Antibody variants against a Lactobacillaceae pyridoxamine 5'-phosphate oxidase-like domain protein

The site on this pyridoxamine 5'-phosphate oxidase-like domain-containing protein from Lactobacillaceae mixes nonpolar side chains with charged and polar groups, spread over strands, helices and loops. A binder has to cover the greasy parts while compensating any polar group that it strips of water. All structures and outcomes here come from computation, and none is a measurement.

Target sequence: MEQNGLEKVFDGANKLAYATSIDGIPNLRIVNFVWEKETPNIIYFASVRDSKGVQEFLSSEKIAFSTVPEEGNAHVASNNAVGIASKRTLAEMKDKFLADVPDFDKVLALIGDQLDVYEIHIQSTEADLGLGNGTKQVKF

Starting antibody Fv: VH: QVQLVQSGAEVKKPGASVKVSCKASGYGFIKYYINWVRQAPGQGLEWMGEIYPVDADTYYDEKFQGRVTMTRDTSISTAYMELSRLRSDDTAVYYCARFDIPRLGGFDYWGQGTTVTVSS VL: DIQMTQSPSFLSASVGDRVTITCRASQSVDNQLAWYQQKPEKAPKRLIYKASNLDSGVPSRFSGSGSGTEFTLTISSLQPEDFATYYCQQYKSNPTTFGQGTKLEIK

Co-folded model of the target and the binder:
Amino acid sequence: MEQNGLEKVFDGANKLAYATSIDGIPNLRIVNFVWEKETPNIIYFASVRDSKGVQEFLSSEKIAFSTVPEEGNAHVASNNAVGIASKRTLAEMKDKFLADVPDFDKVLALIGDQLDVYEIHIQSTEADLGLGNGTKQVKF
Amino acid sequence: QVQLVQSGAEVKKPGASVKVSCKASGYGFIKYYINWVRQAPGQGLEWMGEIYPVDADTYYDEKFQGRVTMTRDTSISTAYMELSRLRSDDTAVYYCARFDIPRLGGFDYWGQGTTVTVSS
Amino acid sequence: DIQMTQSPSFLSASVGDRVTITCRASQSVDNQLAWYQQKPEKAPKRLIYKASNLDSGVPSRFSGSGSGTEFTLTISSLQPEDFATYYCQQYKSNPTTFGQGTKLEIK
């Protein structure tokens, strides 16, 4: 898949679902994300620090995820990714989140001081280009 | 229990290379940056660089650029620092340290240190 | 690069004294500053992170304060086991940098 195709699939969504497994118990969470084409293997999201969801995200050895497209069925998915806390702060990434995430200005106003940035590092992924366009493996 | 255990002391001649290992246990190795810091006898702490084990991305202090190589083997949870073209002023204790990324808190765990002596 | 300057370089004090060590950054590091204690022939030990958060197991006589460019480490009542060298470190930007150290001697 060309990088333009991957970018189009990511641009078609502002949410993803990610899954963790702690002691065999699965958990699933939907978050808004941002993605930068300069680092195609990294997805960023903001979440409340020290929340139960963040503790699970950081404790799970691997995570799975899928983007959730606005329309159609084109998505990027993986069961081979690693979740970590980011060295980038919300202040450093604020403009990107404001640009890409609907109503993020309201989230900042209500709970901005509780938010940290987290990263999904994709080791391998499958991009579905939509019905009739096939799937493609992407390795990073 | 988080632990960083380093390889033993080394004696080297000028012009040689040294490779120090740092084996991590008690945490998810690939989720934390590993930093290398050295301390010459009677001197302060000098940061050398960092490696991010998930993708092996590195950042070196300019003083060591071209002489230092930081690597890792994720299958054995071990980071390595190699310093080449050694000179007598490279005599120091070399530490590995884990960056406390969840708290954004600096270095929370340190290895015990590896003494490298460079003499003719 | 951000330079970290500690003062004093050398401090002699009695058991029970209140001591303060200052660290200045050449530009703002927000709160991304840690304090370390190092005893002879030992690895450094983190005391404080994010300028003011006491690390687990560190005695409450230690405290940190400051933000931006000026930071302090305070020991409210000096104990014999506090003989050590103390370092500040900024970790806001690479290269991360340490102060030159403050050697604390107990009279």
């Amino acid at each position: 898949m060309e990088q333009n195709g991957l970018e189009k699939v990511f641009d078609g969504a502002n949410k993803l679902a990610y899954a963790t497994s702690i002691d065999g118990i699965p958990n699933l969470r939907i978050v808004n994300f941002v993605w930068e084409k300069e680092t195609p293997n990294i997805i960023y999201f903001a979440s409340v620090r020290d929340s139960k969801g963040v503790q699970e995200f950081l404790s799970s050895e691997k995570i799975a995820f899928s983007t959730v497209p606005e329309e159609g069925n084109a998505h990027v998915a993986s069961n081979n990714a690693v979740g970590i806390a980011s060295k980038r702060t919300l202040a450093e990434m604020k403009d990107k989140f404001l640009a890409d995430v609907p109503d993020f200005d309201k989230v900042l106003a209500l709970i901005g001081d509780q938010l940290d940035v987290y990263e999904i590092h994709i080791q391998s992924t499958e991009a579905d280009l939509g019905l009739g366009n096939g799937t493609k493996q992407v390795k990073f | 229990q988080v632990q960083l255990v380093q390889s033993g002391a080394e004696v080297k001649k000028p012009g040689a290379s040294v490779k120090v290992s740092c084996k991590a246990s008690g945490y998810g190795f690939i989720k934390y940056y590993i930093n290398w810091v050295r301390q010459a006898p009677g001197q302060g702490l000098e940061w050398m660089g960092e490696i991010y084990p998930v993708d092996a991305d590195t950042y070196y202090d300019e003083k060591f650029q071209g002489r230092v190589t930081m690597t890792r083997d994720t299958s054995i949870s071990t980071a390595y620092m190699e310093l080449s073209r050694l000179r007598s002023d490279d005599t120091a204790v070399y530490y590995c340290a884990r960056f406390d990324i969840p708290r954004l808190g600096g270095f929370d765990y340190w290895g015990q240190g590896t003494t490298v002596t460079v003499s003719s | 690069d951000i330079q970290m300057t500690q003062s004093p370089s050398f401090l002699s004090a009695s058991v029970g004294d209140r001591v303060t060590i200052t660290c200045r950054a050449s530009q703002s590091v927000d709160n991304q500053l840690a304090w370390y204690q190092q005893k002879p022939e030992k690895a450094p030990k983190r005391l404080i992170y994010k300028a003011s958060n006491l690390d687990s197991g560190v005695p409450s006589r230690f405290s940190g304060s400051g933000s931006g460019t000026e930071f302090t480490l305070t020991i409210s009542s000096l104990q014999p086991e506090d003989f050590a060298t103390y370092y500040c470190q900024q970790y806001k930007s690479n290269p991360t940098t340490f102060g030159q150290g403050t050697k604390l001697e107990i009279k």

Binder residues carry H: for the heavy chain or L: for the light chain, and target residues have no prefix. Numbering runs sequentially along each chain and follows no antibody scheme. Each variant is built on and compared with the parent, the best design so far.

In the starting model, H:K31 in CDR-H1 hydrogen-bonds to the backbone of F57, L58, S60 and G83 and lies against L58, V82 and I84. H:I30 and H:V54 meet V82, while H:Y52 covers I84 and H121. The target's loop residue K87 forms a salt bridge with H:E50 and is flanked by H:Y33, H:F99, H:I101 and H:L104.

In simulations of the complex, the variant with H:I101→V and H:L104→S is predicted to bind far less favorably than the parent. In the parent's CDR-H3, H:I101 runs along A85, S86 and K87, and H:L104 also leans on K87. The variant cannot be placed reliably on the target. Loss of nonpolar cover for the lysine is a possible cause, but the two substitutions cannot be judged separately here.

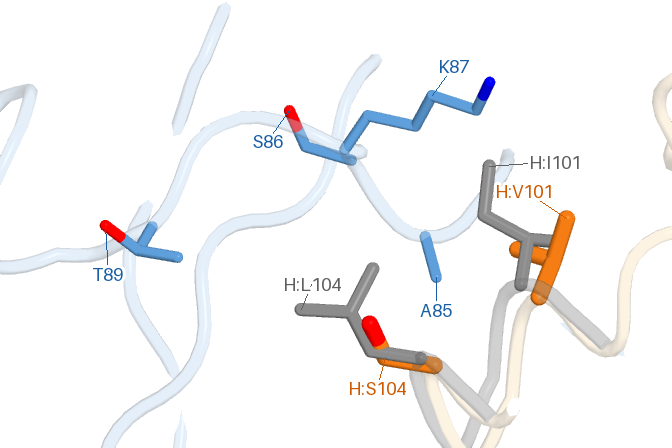
H:I101→V and H:L104→S laid onto the parent's pose near A85, S86, K87 and T89, with old side chains gray, new ones orange and target residues blue. Here and below, any dashes link polar atoms that lie close in one sampled model; the discussion ignores those that don't recur across predictions.

The binder with H:K31→M is predicted to be a much weaker hit than the parent. The lysine donates hydrogen bonds to the backbone of F57, L58, S60 and G83, and with methionine the model finds no dependable binding arrangement. Methionine has a similar reach but no ammonium group, which suggests that hydrocarbon contact alone is insufficient among these backbone carbonyls.

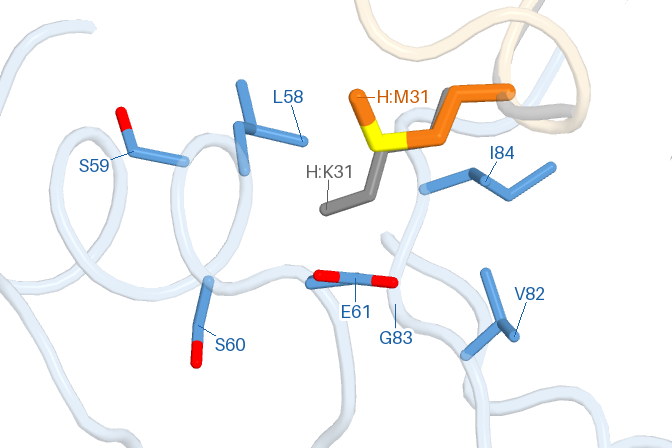
H:K31→M laid onto the parent's pose, with L58, S60, V82, G83 and I84.

The computed summary for L:T96→Y is a large improvement. The threonine in CDR-L3 has no lasting contact with the target, whereas tyrosine hydrogen-bonds to K87. Both carry a hydroxyl, but the ring probably supplies the reach needed to meet the lysine. In CDR-H2, H:V54 also gains contact with Q123 and H:D55 a hydrogen bond to H121. This variant becomes the parent.

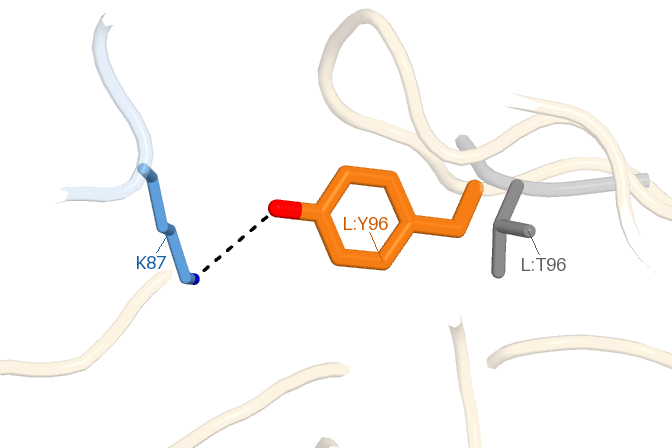
L:T96→Y beside target K87.

For L:Y96→W, the predicted call is sharply reduced binding. The tyrosine hydrogen-bonds to K87, while the tryptophan variant has no well-defined position on the target. A tyrosine hydroxyl can accept a hydrogen bond from lysine, but the indole NH is a donor, and the larger ring may also fit poorly.

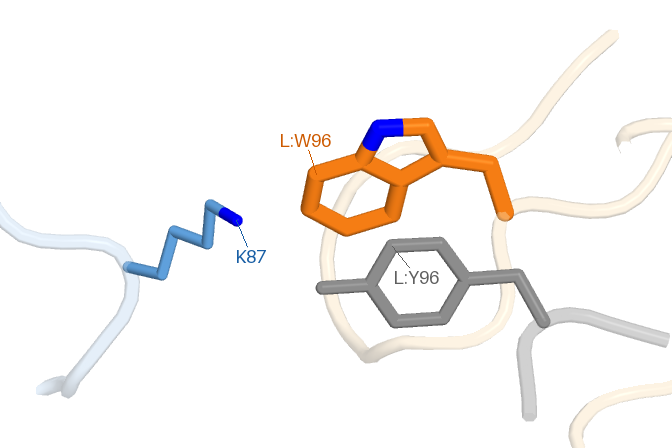
L:Y96→W beside target K87.

The modeled complex suggests that H:P102→I greatly loosens binding relative to the parent. This CDR-H3 proline only grazes L58 and A85, yet its replacement leaves the docking uncertain. Such light contacts do not explain the loss. Proline restricts the backbone, so it may help to shape the loop.

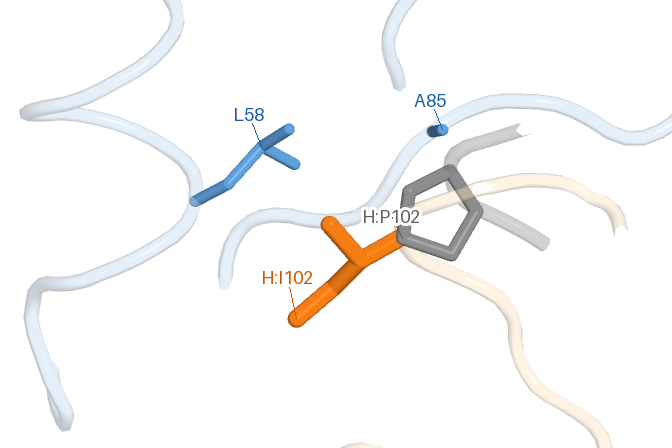
H:P102→I with target L58 and A85.

In simulations, the H:G28→I variant is predicted to bind more favorably than the parent. Glycine in CDR-H1 makes no consistent contact, while isoleucine rests against S59 and E61, plausibly using the carbon portions of these polar residues to widen the interface. Elsewhere, H:I101 gains I84 and H:P102 settles against L58, although H:K31 loses I84 and H:D55 loses its bond to H121. The substitution is carried forward.

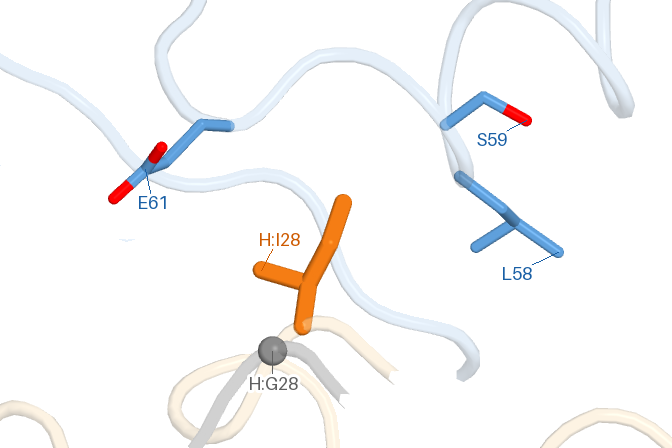
H:G28→I with target L58, S59 and E61.

Taken together, H:V54→M and H:P102→I are a predicted setback. Methionine in CDR-H2 keeps the valine's contacts with V82 and Q123 and adds H121, and isoleucine meets L58 as proline does. H:L104 gains A85 and S86, and H:K31 regains I84. However, H:I28 loses S59, H:I101 loses A85, and H:K31 loses its backbone bond to F57. The earlier H:P102→I result makes that substitution a suspect, but the methionine's own effect is unknown.

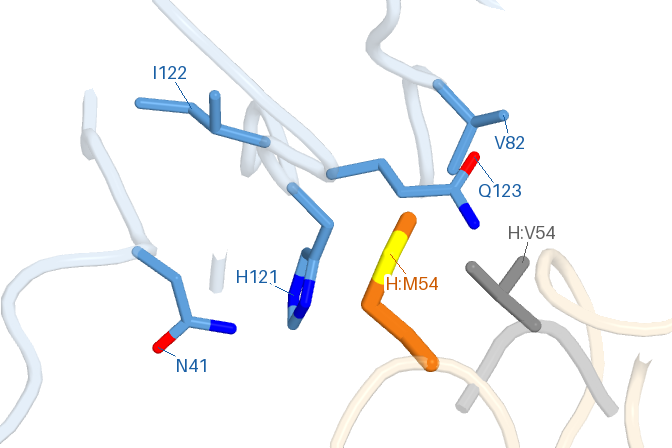
H:V54→M with target N41, V82, H121 and Q123.

The binder with H:Y33→L is modeled as a hit comparable to the parent. Either side chain at this CDR-H1 position lies against K87, so a nonpolar surface next to the lysine seems sufficient, without a ring or hydroxyl. Nearby contacts reshuffle, with H:Y52 trading H121 for K87 and H:V54 trading Q123 for H121. The parent keeps its tyrosine.

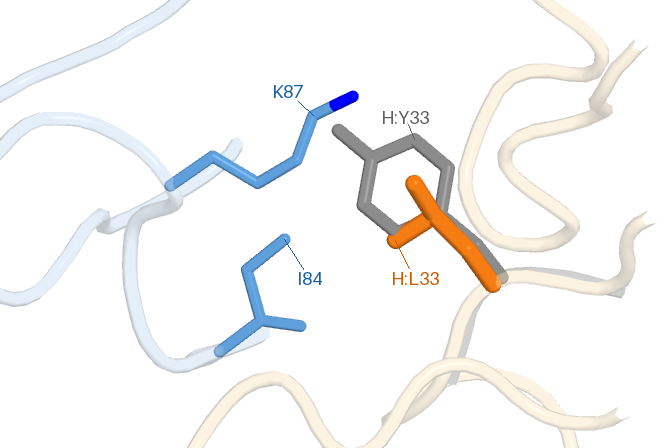
H:Y33→L with target I84 and K87.

The predicted call on H:Y33→K is that it severely reduces binding. Tyrosine sits against K87, and with lysine in its place no trustworthy complex emerges. A positive charge here would be expected to repel K87 and might compete with it for H:E50.

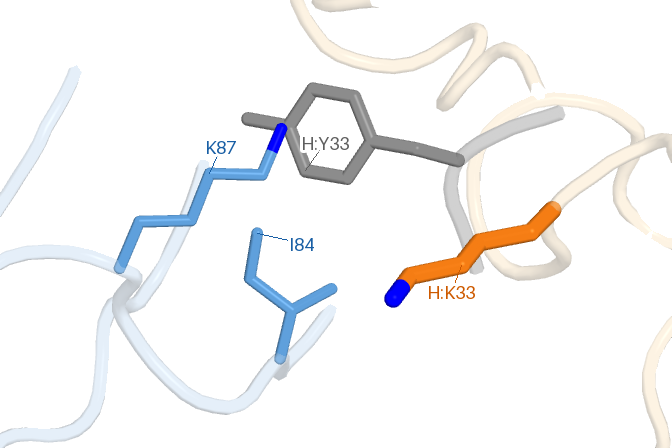
H:Y33→K with target I84 and K87.

The modeled complex suggests that H:Y33→F with H:I101→L leaves binding about unchanged. Phenylalanine preserves the contact with K87, and leucine retains I84, A85 and K87 while giving up S86. H:K31 gains nonpolar contact with L58, and H:V54 loses Q123. Both substitutions roughly conserve size and hydrophobic surface, which probably explains why the pair is tolerated. Neither is carried forward.

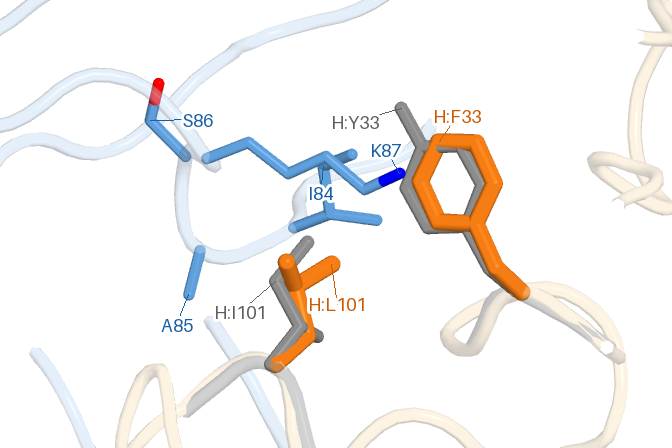
H:Y33→F and H:I101→L with target I84, A85, S86 and K87.

In simulations, the variant with H:Y52→L and H:L104→V has more favorable predicted binding than the parent. In CDR-H2, tyrosine covers I84 and H121, which leucine only brushes. In CDR-H3, the leucine's contact with K87 gives way to a faint approach by valine to S86 and K87. Meanwhile H:K31 gains I84, H:V54 gains H121 and H:D55 hydrogen-bonds to N41, while the links from H:I28 to S59, H:K31 to F57 and H:I101 to S86 disappear. Smaller side chains may let their neighbors seat better, though neither substitution can take the credit alone. Both pass into the new parent.

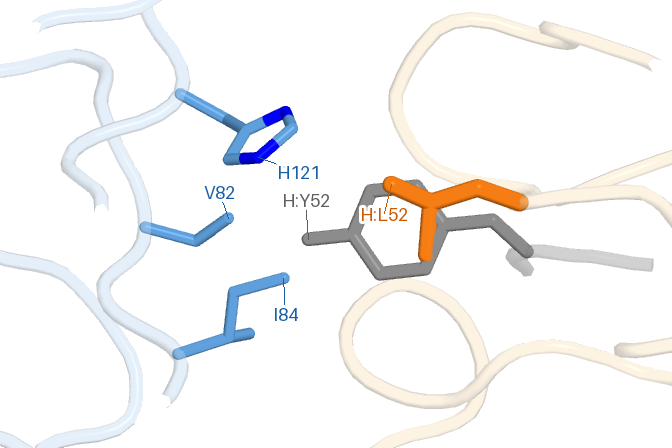
H:Y52→L with target V82, I84 and H121.

The computed summary for H:I28→T is a neutral change. In this parent the isoleucine contacts only E61, which threonine hardly reaches. That contact therefore seems to contribute little at this stage, and a smaller, polar, branched side chain serves about as well. Isoleucine stays.

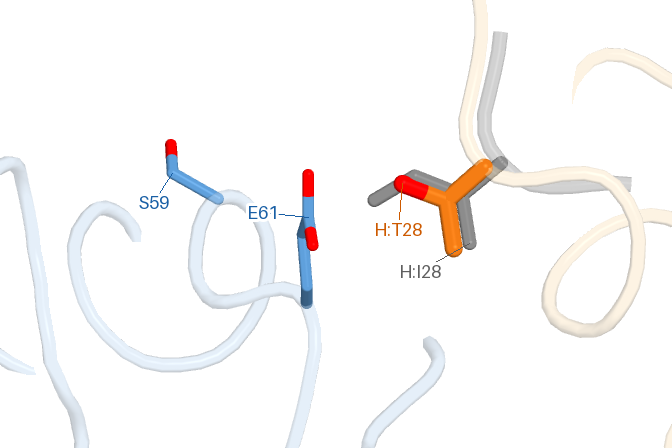
H:I28→T with target S59 and E61.

The binder with H:D55→L is predicted to be on a par with the parent. Aspartate in CDR-H2 hydrogen-bonds to N41 and H121, whereas leucine nestles against N41, Q123 and F140. The added nonpolar contact may offset the lost hydrogen bonds. The parent retains aspartate.

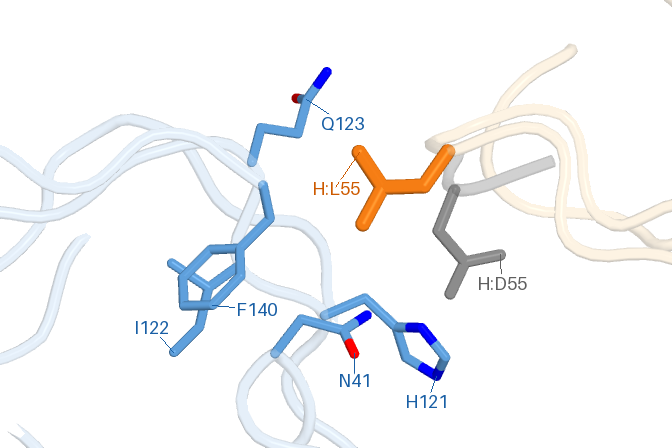
H:D55→L with target N41, H121, Q123 and F140.

For H:P102→D, the predicted call is reduced binding. Both residues merely skim L58 and A85, while H:L52 gains I84 and H:V54 loses Q123, so the contacts offer little explanation. Loss of proline's backbone restraint would fit this result and those with isoleucine, and a charge near nonpolar side chains may carry its own cost.

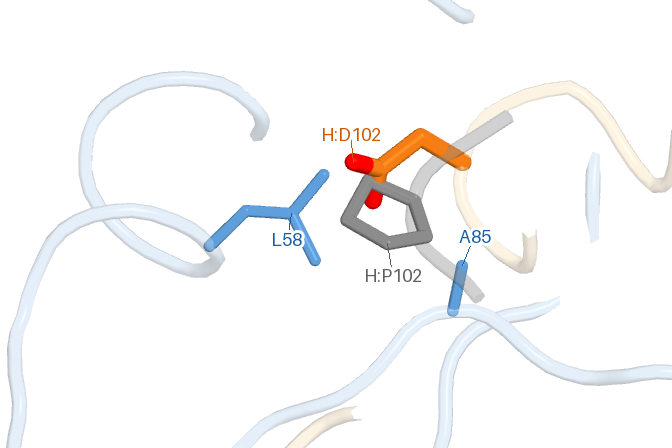
H:P102→D with target L58 and A85.

The modeled complex suggests that H:K31→L loosens binding drastically. The parent's lysine bonds to the backbone of L58, S60 and G83 and lies along V82 and I84, but the leucine variant has no reliable docking position. As with methionine, the likely problem is that a nonpolar side chain has no hydrogen bonds to offer the carbonyls.

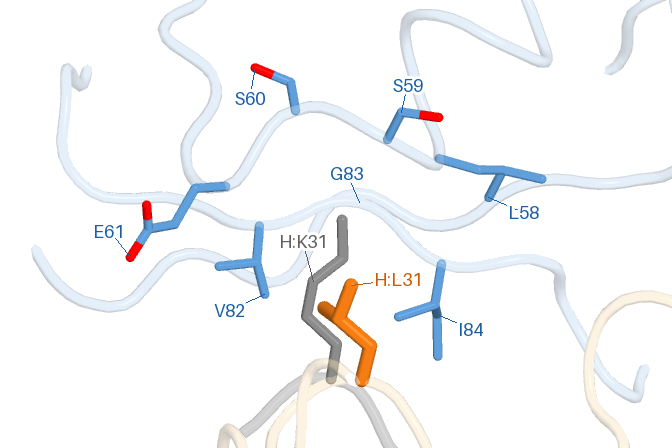
H:K31→L laid onto the parent's pose, with L58, S60, V82, G83 and I84.

In simulations, the H:I101→V variant is predicted to bind less favorably than the parent. Isoleucine reaches K87, while valine, shorter by one carbon, touches I84 instead. Leucine keeps the K87 contact in the tolerated pair above, so reach toward this lysine appears to matter more than the branching pattern.

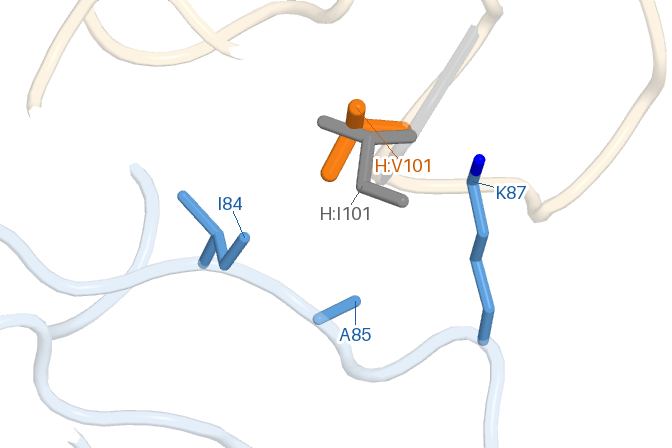
H:I101→V with target I84, A85 and K87.

The binder with H:V54→Y is predicted to be a far weaker hit than the parent. Valine fits against V82, H121 and Q123. Tyrosine contacts V82, I84 and H121 and hydrogen-bonds to the histidine, but the binder shifts on the target. H:I28 gains S59 and S60, H:K31 exchanges its backbone bond to L58 for one to F57, and both H:I30 and H:K31 lose V82. The ring is probably too bulky for the original arrangement, and its new hydrogen bond does not make up for the displacement.

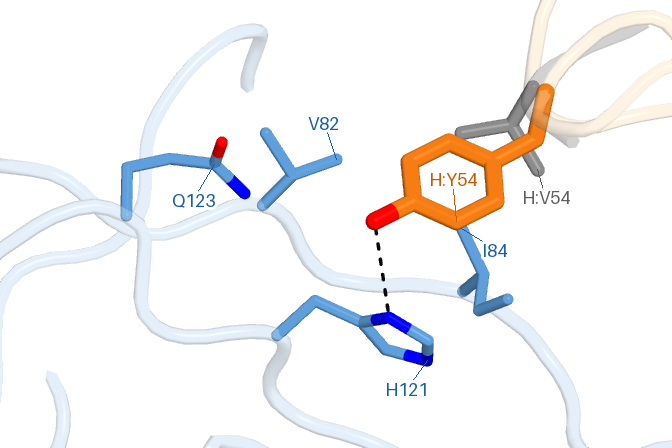
H:V54→Y with V82, I84, H121 and Q123, the parent laid onto the variant's pose.

The best design overall carries L:T96→Y, H:G28→I, H:Y52→L and H:L104→V. It is predicted to bind far better than the start, and its interface, which also includes a salt bridge from L:K92 to target E92, is modeled with confidence.

Final sequence: VH: QVQLVQSGAEVKKPGASVKVSCKASGYIFIKYYINWVRQAPGQGLEWMGEILPVDADTYYDEKFQGRVTMTRDTSISTAYMELSRLRSDDTAVYYCARFDIPRVGGFDYWGQGTTVTVSS VL: DIQMTQSPSFLSASVGDRVTITCRASQSVDNQLAWYQQKPEKAPKRLIYKASNLDSGVPSRFSGSGSGTEFTLTISSLQPEDFATYYCQQYKSNPYTFGQGTKLEIK

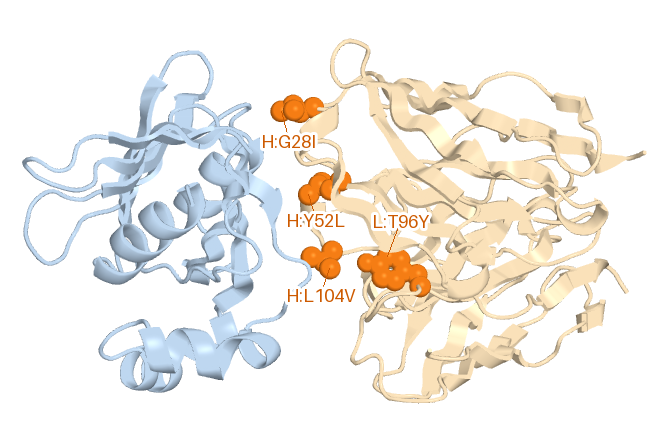
The whole final complex, with the target pale blue, the binder pale orange and side chains that differ from the start as orange spheres.

The predictions favor an interface organized around a lysine from each partner. The binder's H:K31 supplies hydrogen bonds to the backbone of L58, S60 and G83, and nonpolar replacements fare badly. The target's K87 is best met by an acid at H:E50, a tyrosine hydroxyl at L:Y96, and hydrophobic surface from H:Y33, H:F99 and H:I101. Leucine can stand in for H:Y33, as can phenylalanine when paired with H:I101→L. The roles of H:E50, H:F99 and H:I30 rest on modeled contacts alone.

Over the strand residues V82, I84 and H121, the predictions favor modest aliphatic side chains at H:I30 and H:V54, along with H:L52 when combined with H:V104. Isoleucine is preferred to glycine at H:I28, where threonine also serves, and H:D55 tolerates a swap to leucine. The models argue against a positive charge at H:Y33, tryptophan at L:Y96, a bulky ring at H:V54, shortening H:I101, and replacing H:P102, however little it touches the target.